# An antibody Fv against a HIT domain from Granulosicoccus

The target is a HIT domain-containing protein from Granulosicoccus, and the sequence used may be just one domain of it.

Target sequence: MSIHPRILADTLEVCTTTSAHIRLMNDSRWPWLILLPVQDGIEELHDLTHQQRDGFMADVNQVSRVVQQVTSCKSVNVAMLGNVVAQLHCHVVARDEGDPNWPAPVWGFGSSVAYGAKPAETLMRAVIKSFR

The site takes in two helical stretches, Gln69 to Thr71 and Glu121 to Lys129, with neighbouring loops around Pro31, Ser72 and the acidic run of Asp96, Glu97 and Asp99. The binder is an antibody Fv with a heavy chain (HC) and a light chain (LC).

Starting design: VH: QVQLQQSDAELVKPGASVKISCKASGYKHDIRSIHWAKQKPEQGLEWIGYIIPDIGETKYNEKFKGKATLTADKSSSTAYMQLNSLTSEDSAVYFCKRRRSKHWGQGTTLTVSS VL: DIQMTQSPASLSVSVGETVTITCRASENKFTWRAWYQQKQGKSPQLLVYAIDNLADGVPSRFSGSGSGTQYSLKINSLQSEDFGSYYCQHLNFFVLTFGGGTRLEIK

The predicted pose of the binder on its target:
């Protein structure tokens, strides 16, 4: 299995590009995506080759752009945090004044609120369309 | 100087369709989302939906699914709203706007048969 | 879906009076709250954004406040140019909702 079980448990599938698996965090408090490199065994950003890293970061950039287009948020936060899940994964989170915990980071705040029967379909479709 | 310029007022027969335009100018970046709202005389504003012109993705208020179709032409920075199967209930002023911006179009008055 | 209740629907007042218009959201999930003024035949104009910030050029007799699911627009010492319609606006990351509006008429 190429994706860590904790990530599979905490996220919903969006798409896979040539460079990345793209998933939606199952937490409706913020529009929150993660990207994982498609290559096995990647734990740190420097484990990717130059070509692999360029492709991966281009996908991160595209997701960041689309997230802001959909939400018109004030800021997009991009971070890689490996302390709990070692498999490299990049967070892309829409942030805006008045969202939960603004202006502090989302990590470690409160408890997740799962999406209901209609997970952010517009956001997921927009991400998928941006890679066609 | 950001501006949203809408097409002129329309007078149409019941059952027809109409297409209202909203041209954006003065932006240095890609236009994010363009929202549309309806306002009947002496009534409040009602959100119709939005389009992301760059990728063509739309979201609609459920009340307007099937009534409104949102499209865009990225090269001309113009968003469009088509209204189908018109009835007197569709007579209203229609606005385009940016999501959180003070930039509203001037409004387009639609009159469906008197 | 977030439901918005704006009150009162209409208000007839004299110049010099103080008025308060209120909006209540059914949920506390939002990124942005705003108030608009609309004169007859014109597009809405932004008055207050992010609960209590006045837009540029808005007179200081206007103020916004709120917490939780409720927020308000206050107009101190009403002027004749203040008549018209007022709308609250609520946003989450995906959906934009307007209140039903308040018609402010000069008595």
């Amino acid at each position: 299995m190429s994706i860590h079980p904790r990530i599979l448990a905490d996220t919903l599938e969006v798409c896979t590009t040539t460079s990345a698996h793209i998933r939606l965090m199952n937490d409706s408090r913020w529009p929150w995506l993660i990207l994982l490199p498609v290559q096995d065994g990647i734990e740190e950003l420097h484990d990717l080759t130059h070509q692999q890293r360029d492709g991966f970061m281009a996908d991160v950039n595209q997701v960041s752009r689309v997230v802001q287009q959909v939400t018109s948020c004030k800021s997009v936060n991009v971070a890689m945090l490996g302390n709990v899940v070692a498999q490299l994964h990049c967070h892309v989170v829409a942030r805006d004044e008045g969202d939960p915990n603004w202006p502090a980071p989302v990590w470690g705040f409160g408890s997740s609120v799962a999406y209901g029967a209609k997970p952010a379909e517009t956001l997921m479709r927009a991400v998928i369309k941006s890679f066609r | 100087q950001v501006q949203l310029q809408q097409s002129d007022a329309e007078l149409v027969k019941p059952g027809a369709s109409v297409k209202i335009s909203c041209k954006a100018s003065g932006y240095k970046h890609d236009i994010r989302s363009i929202h549309w709202a309806k306002q009947k005389p002496e009534q409040g504003l009602e959100w119709i939906g939005y389009i992301i012109p760059d990728i063509g993705e739309t979201k609609y208020n459920e009340k307007f699914k099937g009534k409104a179709t949102l499209t865009a032409d990225k090269s001309s920075s113009t968003a469009y709203m088509q209204l189908n199967s018109l009835t007197s209930e569709d007579s209203a002023v229609y606005f385009c706007k940016r999501r959180r911006s003070k930039h509203w179009g001037q409004g387009t008055t639609l009159t469906v048969s008197s | 879906d977030i439901q918005m209740t704006q009150s009162p629907a209409s208000l007839s007042v004299s110049v010099g009076e103080t008025v308060t218009i209120t909006c209540r959201a059914s949920e506390n999930k939002f990124t942005w709250r705003a108030w608009y003024q609309q004169k007859q035949g014109k597009s809405p104009q932004l008055l207050v954004y992010a609960i209590d910030n006045l837009a540029d050029g808005v007179p200081s007799r206007f103020s916004g406040s709120g917490s939780g699911t409720q927020y308000s627009l206050k107009i101190n010492s009403l002027q004749s140019e203040d008549f018209g319609s007022y709308y609250c606006q609520h946003l989450n990351f995906f959906v934009l909702t307007f209140g039903g509006g308040t018609r402010l008429e000069i008595k």

Numbering is sequential along each chain. Binder residues carry HC or LC, and unlabelled residues belong to the target. All structures and effects here come from comparing computed models, and none is measured.

## The heavy chain loops

The thing to know about HC I55D, the first trial, is that it greatly weakens the predicted interaction with the target. HC Ile55, in CDR-H2, rests against Ala126 and Ser130, and the variant cannot be placed reliably. A carboxylate is costly to strip of water, so it probably suits this snug helical surface poorly. The starting design remains the running best.

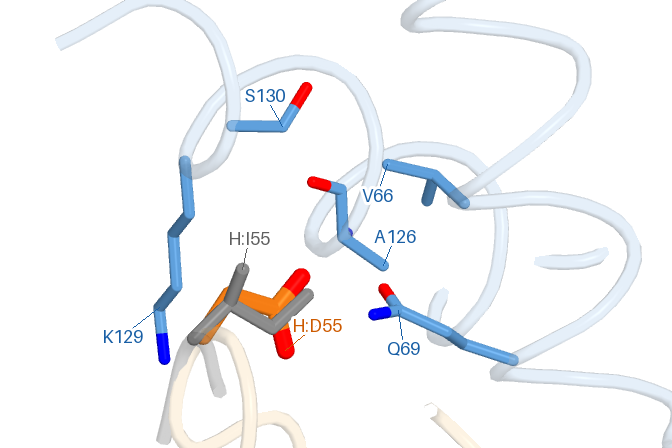
HC I55D laid onto the earlier pose near Ala126, Lys129 and Ser130, with the old side chain gray, the new one orange and target residues blue. Throughout, dashed lines are the polar contacts of just the one model drawn; a bond that most other predictions lack is treated as absent in the text.

Once HC R100F and LC F30L are in the sequence, predicted affinity is lower. HC Arg100, in CDR-H3, forms a salt bridge with Asp96, while LC Phe30, in CDR-L1, only grazes Gly98 and Asp99. The variant has no dependable pose. Losing the charge pair is a plausible cause, but this trial cannot separate the replacements, and both are dropped.

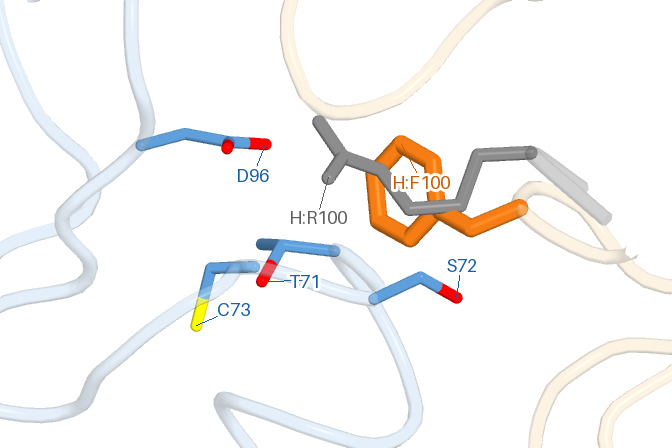
HC R100F beside Ser72, Cys73 and Asp96.

HC E57Y comes out far weaker than the running best in prediction. HC Glu57, in CDR-H2, lies along Arg125, Ala126 and Lys129 and forms salt bridges with both basic residues. Tyrosine, for which no clear binding mode emerges, offers neither a negative charge, which likely explains the loss.

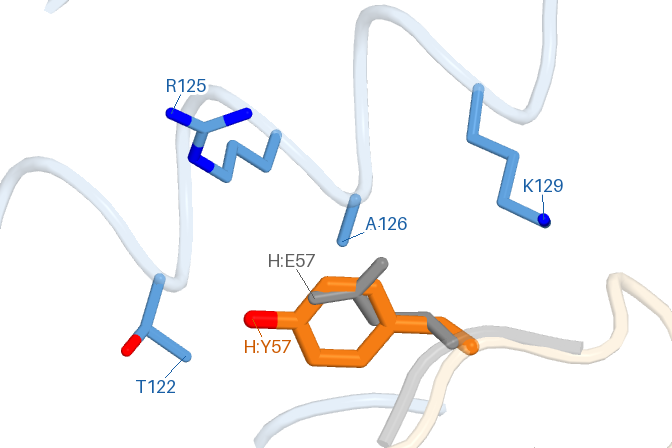
HC E57Y beside Arg125, Ala126 and Lys129.

The thing to know about HC D54P is that it leaves the predicted interaction about the same. HC Asp54, in CDR-H2, hydrogen-bonds to Gln69, whereas proline simply leans on it. HC Ile55 gains a backbone hydrogen bond to Lys129, and HC Glu57 loses its packing against Arg125. These changes seem to cancel, and the aspartate stays.

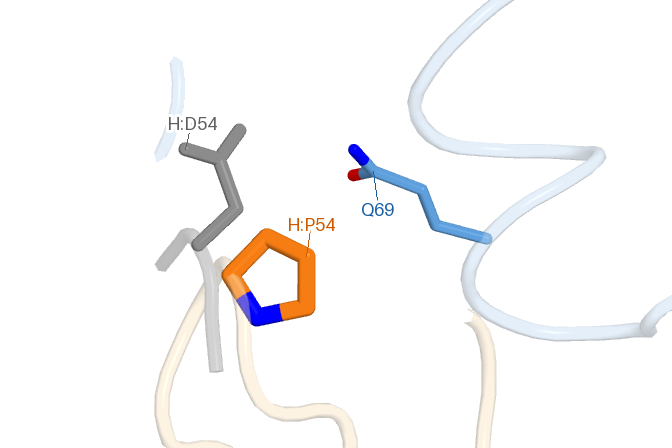
HC D54P beside Gln69.

## The light chain loops and the Gln69 helix

With HC I52Y and LC T31Y in the sequence, affinity is expected to be lower. HC Ile52, in CDR-H2, sits against Gln69 and Val70, and LC Thr31, in CDR-L1, against Asp96. The model cannot settle on a pose for the variant. Either large ring could crowd a close contact, and neither is kept.

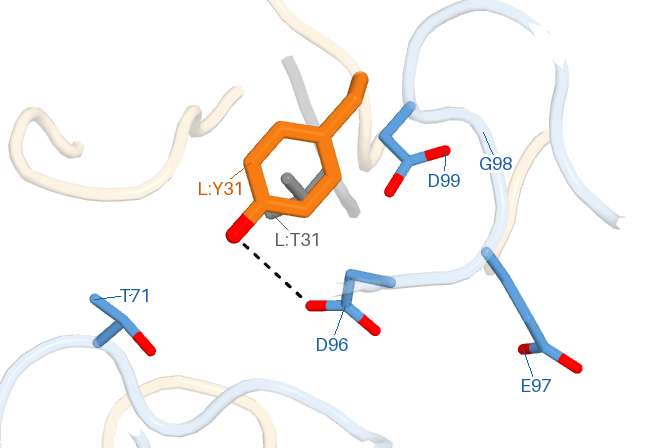
LC T31Y beside Asp96, Glu97, Gly98 and Asp99.

Against the running best, LC F93L is predicted to be weaker. LC Phe93, in CDR-L3, nestles among Pro31, Thr71, Ala94, Arg95, Asp96 and Asp99. The leucine variant has no trustworthy placement. Since leucine is also hydrophobic, the size and flat shape of the ring probably matter here.

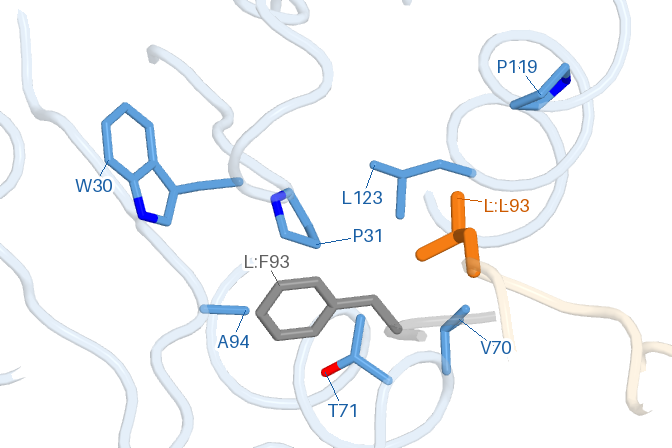
LC F93L among Trp30, Pro31, Thr71 and Ala94.

The thing to know about LC W32F is that it strengthens the modelled interaction. At this CDR-L1 position, both rings only brush Glu97. The gains lie nearby, where HC Arg100 adds a salt bridge with Glu97 and LC Phe30 settles against Asp99. The smaller ring may let its neighbours approach the acidic loop more closely. This variant becomes the running best.

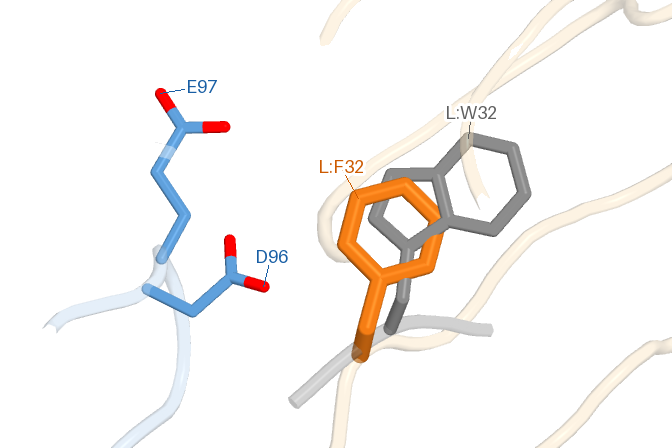
LC W32F beside Asp96 and Glu97.

Once LC F30K is in the sequence, computed affinity is lower. LC Phe30 now lies over Gly98, Asp99 and Pro100, and the lysine variant yields no reliable pose. Although the loop is acidic, this spot appears to prefer a broad nonpolar face to a flexible positive charge. Phenylalanine stays.

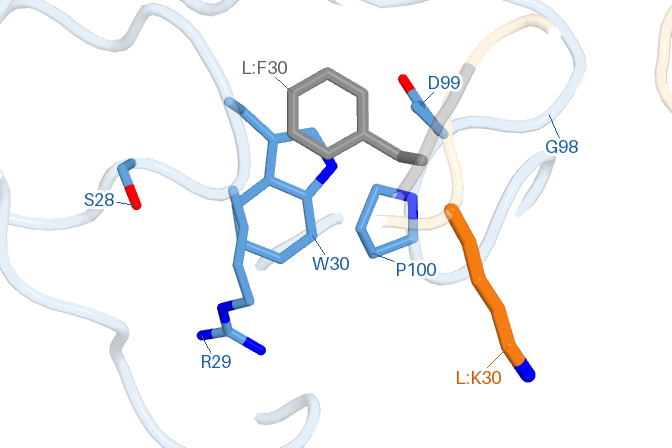
LC F30K beside Gly98, Asp99 and Pro100.

## The heavy chain around Ser72 and the helices

HC S33N with HC I55V is stronger than the running best in prediction. HC Ser33, in CDR-H1, hydrogen-bonds to Ser72 and has a backbone-to-backbone bond with Gln69. Asparagine, with its longer amide side chain, keeps the Ser72 bond and bonds to the backbones of both Gln69 and Val70.

At HC position 55, valine gives up isoleucine's contact with Val66 and touches Ser130, while retaining Ala126 and the backbone bond to Lys129. Unlike aspartate, it preserves a branched nonpolar surface. HC Arg32 and HC Asp54 also come to rest against Gln69. Both replacements are carried forward, and neither can be credited alone.

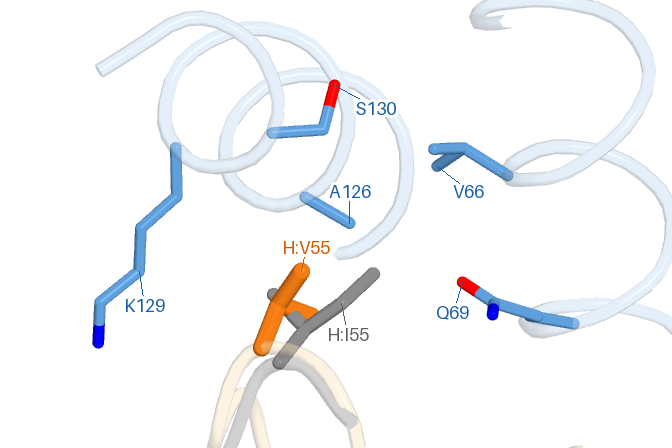
HC I55V beside Val66, Ala126, Lys129 and Ser130.

The thing to know about HC R100Y is that it sharply weakens the predicted interaction. HC Arg100 here runs along Ser72, Cys73, Lys74 and Asp96, forming a salt bridge with the last. The tyrosine variant cannot be positioned with confidence. Its hydroxyl can donate a hydrogen bond, but that is probably a poor substitute for a full positive charge.

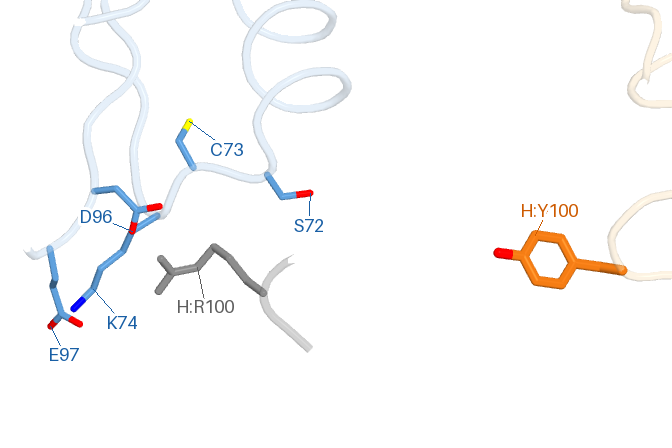
HC R100Y laid onto the earlier pose near Ser72, Lys74, Asp96 and Glu97.

Once HC I31D and HC I52V are in the sequence, predicted affinity is higher. HC Ile31, in CDR-H1, has no consistent target contact, and aspartate just reaches Ser72. HC Val52 covers Gln69 and Val70 as isoleucine does, with one carbon fewer.

Around them, HC Tyr50 gains a hydrogen bond to the Val70 backbone and LC Phe94 adds contacts with Thr71 and Ala120, while HC Arg32 lets go of Gln68 and Gln69. This suggests a small reseating of the binder, which either replacement could cause. Both join the running best.

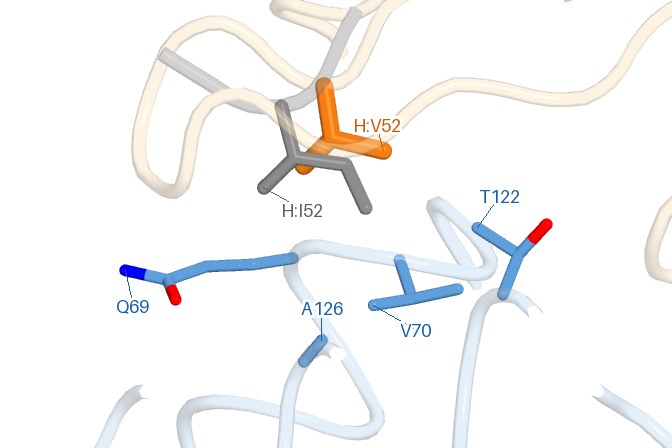
HC I52V beside Gln69, Val70, Thr122 and Ala126.

Relative to the running best, HC V55A with HC R100F is predicted to be far weaker. HC Val55 touches Ala126 and makes a backbone bond to Lys129, while HC Arg100 bonds to the Ser72 backbone and pairs with Asp96. No convincing pose is found. The variant sheds both nonpolar surface and a charge, so the effect of alanine alone is unknown. Neither replacement is kept.

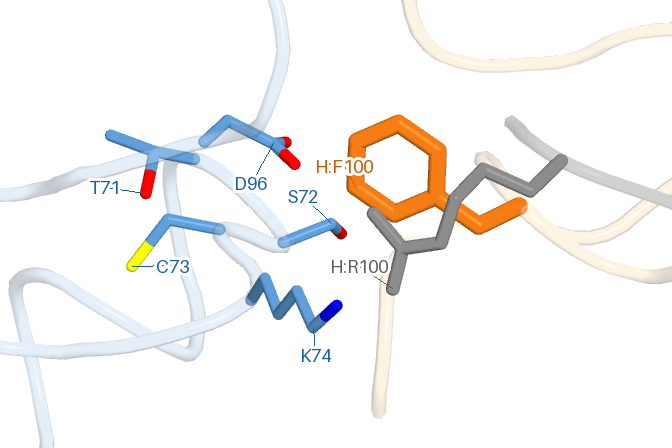
HC R100F near Ser72, Lys74 and Asp96.

## The acidic loop

The thing to know about LC A50N is that it leaves the computed interaction essentially alone. LC Ala50, in CDR-L2, skims Glu97, and asparagine forms a hydrogen bond with it. A bond at the rim may do little more than replace bonds to water. Alanine stays.

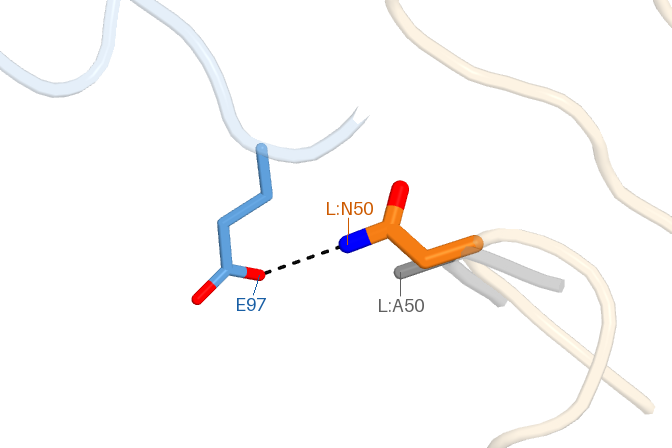
LC A50N beside Glu97.

With HC R100F alone in the sequence, predicted affinity is far lower. The ring lies against Ser72, Cys73 and Asp96, but arginine's salt bridge with Asp96 and its bond to the Ser72 backbone are gone. HC Asn33 and HC Tyr50 also lose bonds to the backbones of Gln69 and Val70, respectively.

HC Tyr50 gains a contact with Thr122 and HC Asp54 a bond to Gln69, evidently too little to compensate. Together with the tyrosine result, this suggests that arginine's charge and hydrogen bonding matter more than filling the space.

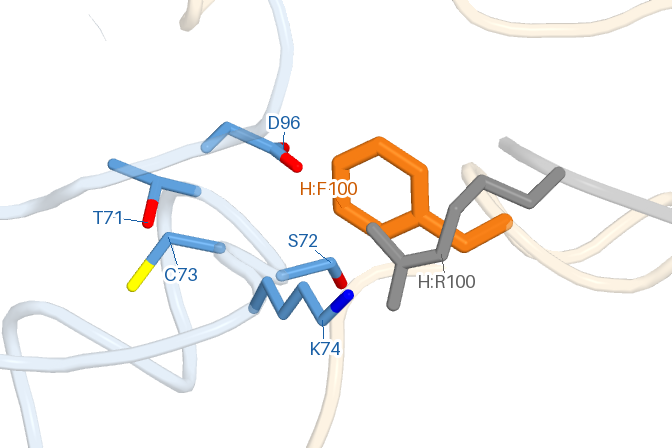
HC R100F among Thr71, Ser72, Cys73 and Asp96.

## CDR-H2 beside Lys129

HC G56T and the running best are about equivalent in prediction. HC Gly56 makes only glancing contact with Lys129, whereas threonine forms a backbone hydrogen bond to it. That bond brings no clear benefit, and threonine is not adopted.

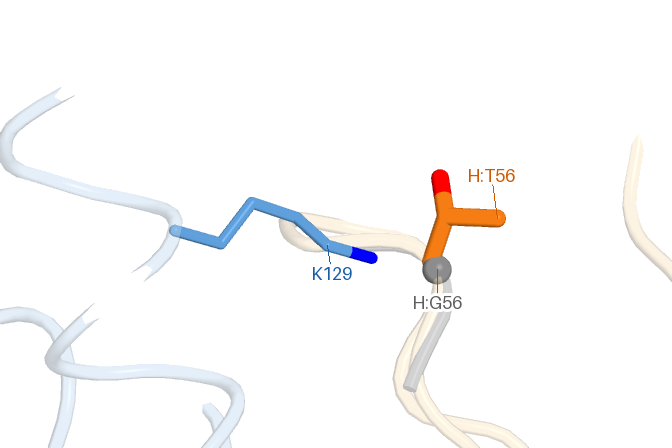
HC G56T beside Lys129.

The thing to know about HC G56D is that it strengthens the predicted interaction. Aspartate turns glycine's glancing contact into the same kind of backbone bond to Lys129. Elsewhere, HC Asp31 gains a hydrogen bond to Ser72 and LC Thr31 reaches Asp99, while HC Asn33 loses its bond to the Val70 backbone.

Since threonine also bonds to Lys129, that bond alone cannot explain the gain. A negative charge near this basic helix may help, though the aspartate shows no salt bridge. This variant becomes the running best.

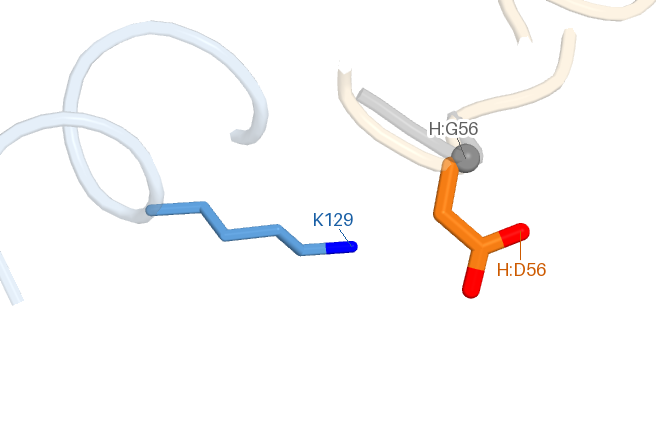
HC G56D beside Lys129.

## The light chain near Pro31

Once LC K29Y and LC F94V are in the sequence, affinity is expected to be much lower. In CDR-L1, tyrosine meets Ser28 and Val113, where lysine only grazes Val113. In CDR-L3, LC Phe94 fills a largely nonpolar hollow among Pro31, Val70, Thr71, Ala120 and Leu123, whereas valine scarcely reaches Val70 and Thr122.

HC Thr58 loses its backbone bonds to Thr122 and Arg125, and HC Val52 leaves Gln69, although HC Arg100 gains contact with Lys74 and LC Phe93 with Leu123. The emptied hollow is the likelier cause, but the replacements are not tested separately. Both are dropped.

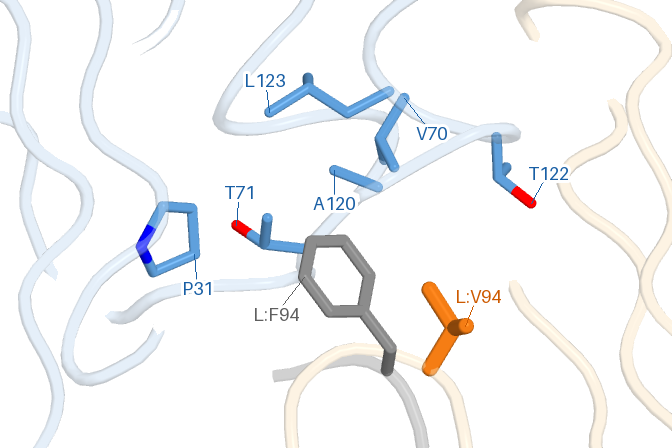
LC F94V among Pro31, Val70, Thr71, Ala120 and Leu123.

## The complete interface

The best design overall carries HC I31D, S33N, I52V, I55V and G56D, together with LC W32F. Its modelled interface is confident, and it is predicted to bind far more strongly than the starting design.

Final design: VH: QVQLQQSDAELVKPGASVKISCKASGYKHDDRNIHWAKQKPEQGLEWIGYIVPDVDETKYNEKFKGKATLTADKSSSTAYMQLNSLTSEDSAVYFCKRRRSKHWGQGTTLTVSS VL: DIQMTQSPASLSVSVGETVTITCRASENKFTFRAWYQQKQGKSPQLLVYAIDNLADGVPSRFSGSGSGTQYSLKINSLQSEDFGSYYCQHLNFFVLTFGGGTRLEIK

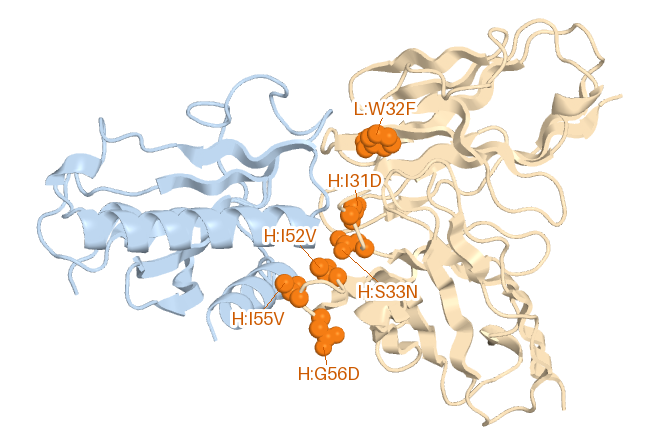
The whole final complex, with the target pale blue, the binder pale orange and side chains that differ from the start as orange spheres.

## What the target wants

The predictions favor complementary charges on two sides of the site: HC Arg100, alongside HC Arg99, facing Asp96, and HC Glu57 facing Arg125 and Lys129. Aspartate is also favored at HC position 56.

Between these charges, the models favor the aromatic rings of LC Phe93 and LC Phe94 around Pro31 and Thr71. In CDR-L1, phenylalanine is preferred to lysine at LC position 30 and to tryptophan at LC position 32. The best design sets compact, branched valines at HC positions 52 and 55 against the helices, and polar HC Asp31 and HC Asn33 beside Ser72, though each of these four arrives with a partner replacement.

The predictions argue against trading the salt bridges at HC positions 57 and 100 for aromatic bulk, putting aspartate at HC position 55, or shrinking the CDR-L3 rings. An extra hydrogen bond at the rim does not by itself promise a gain.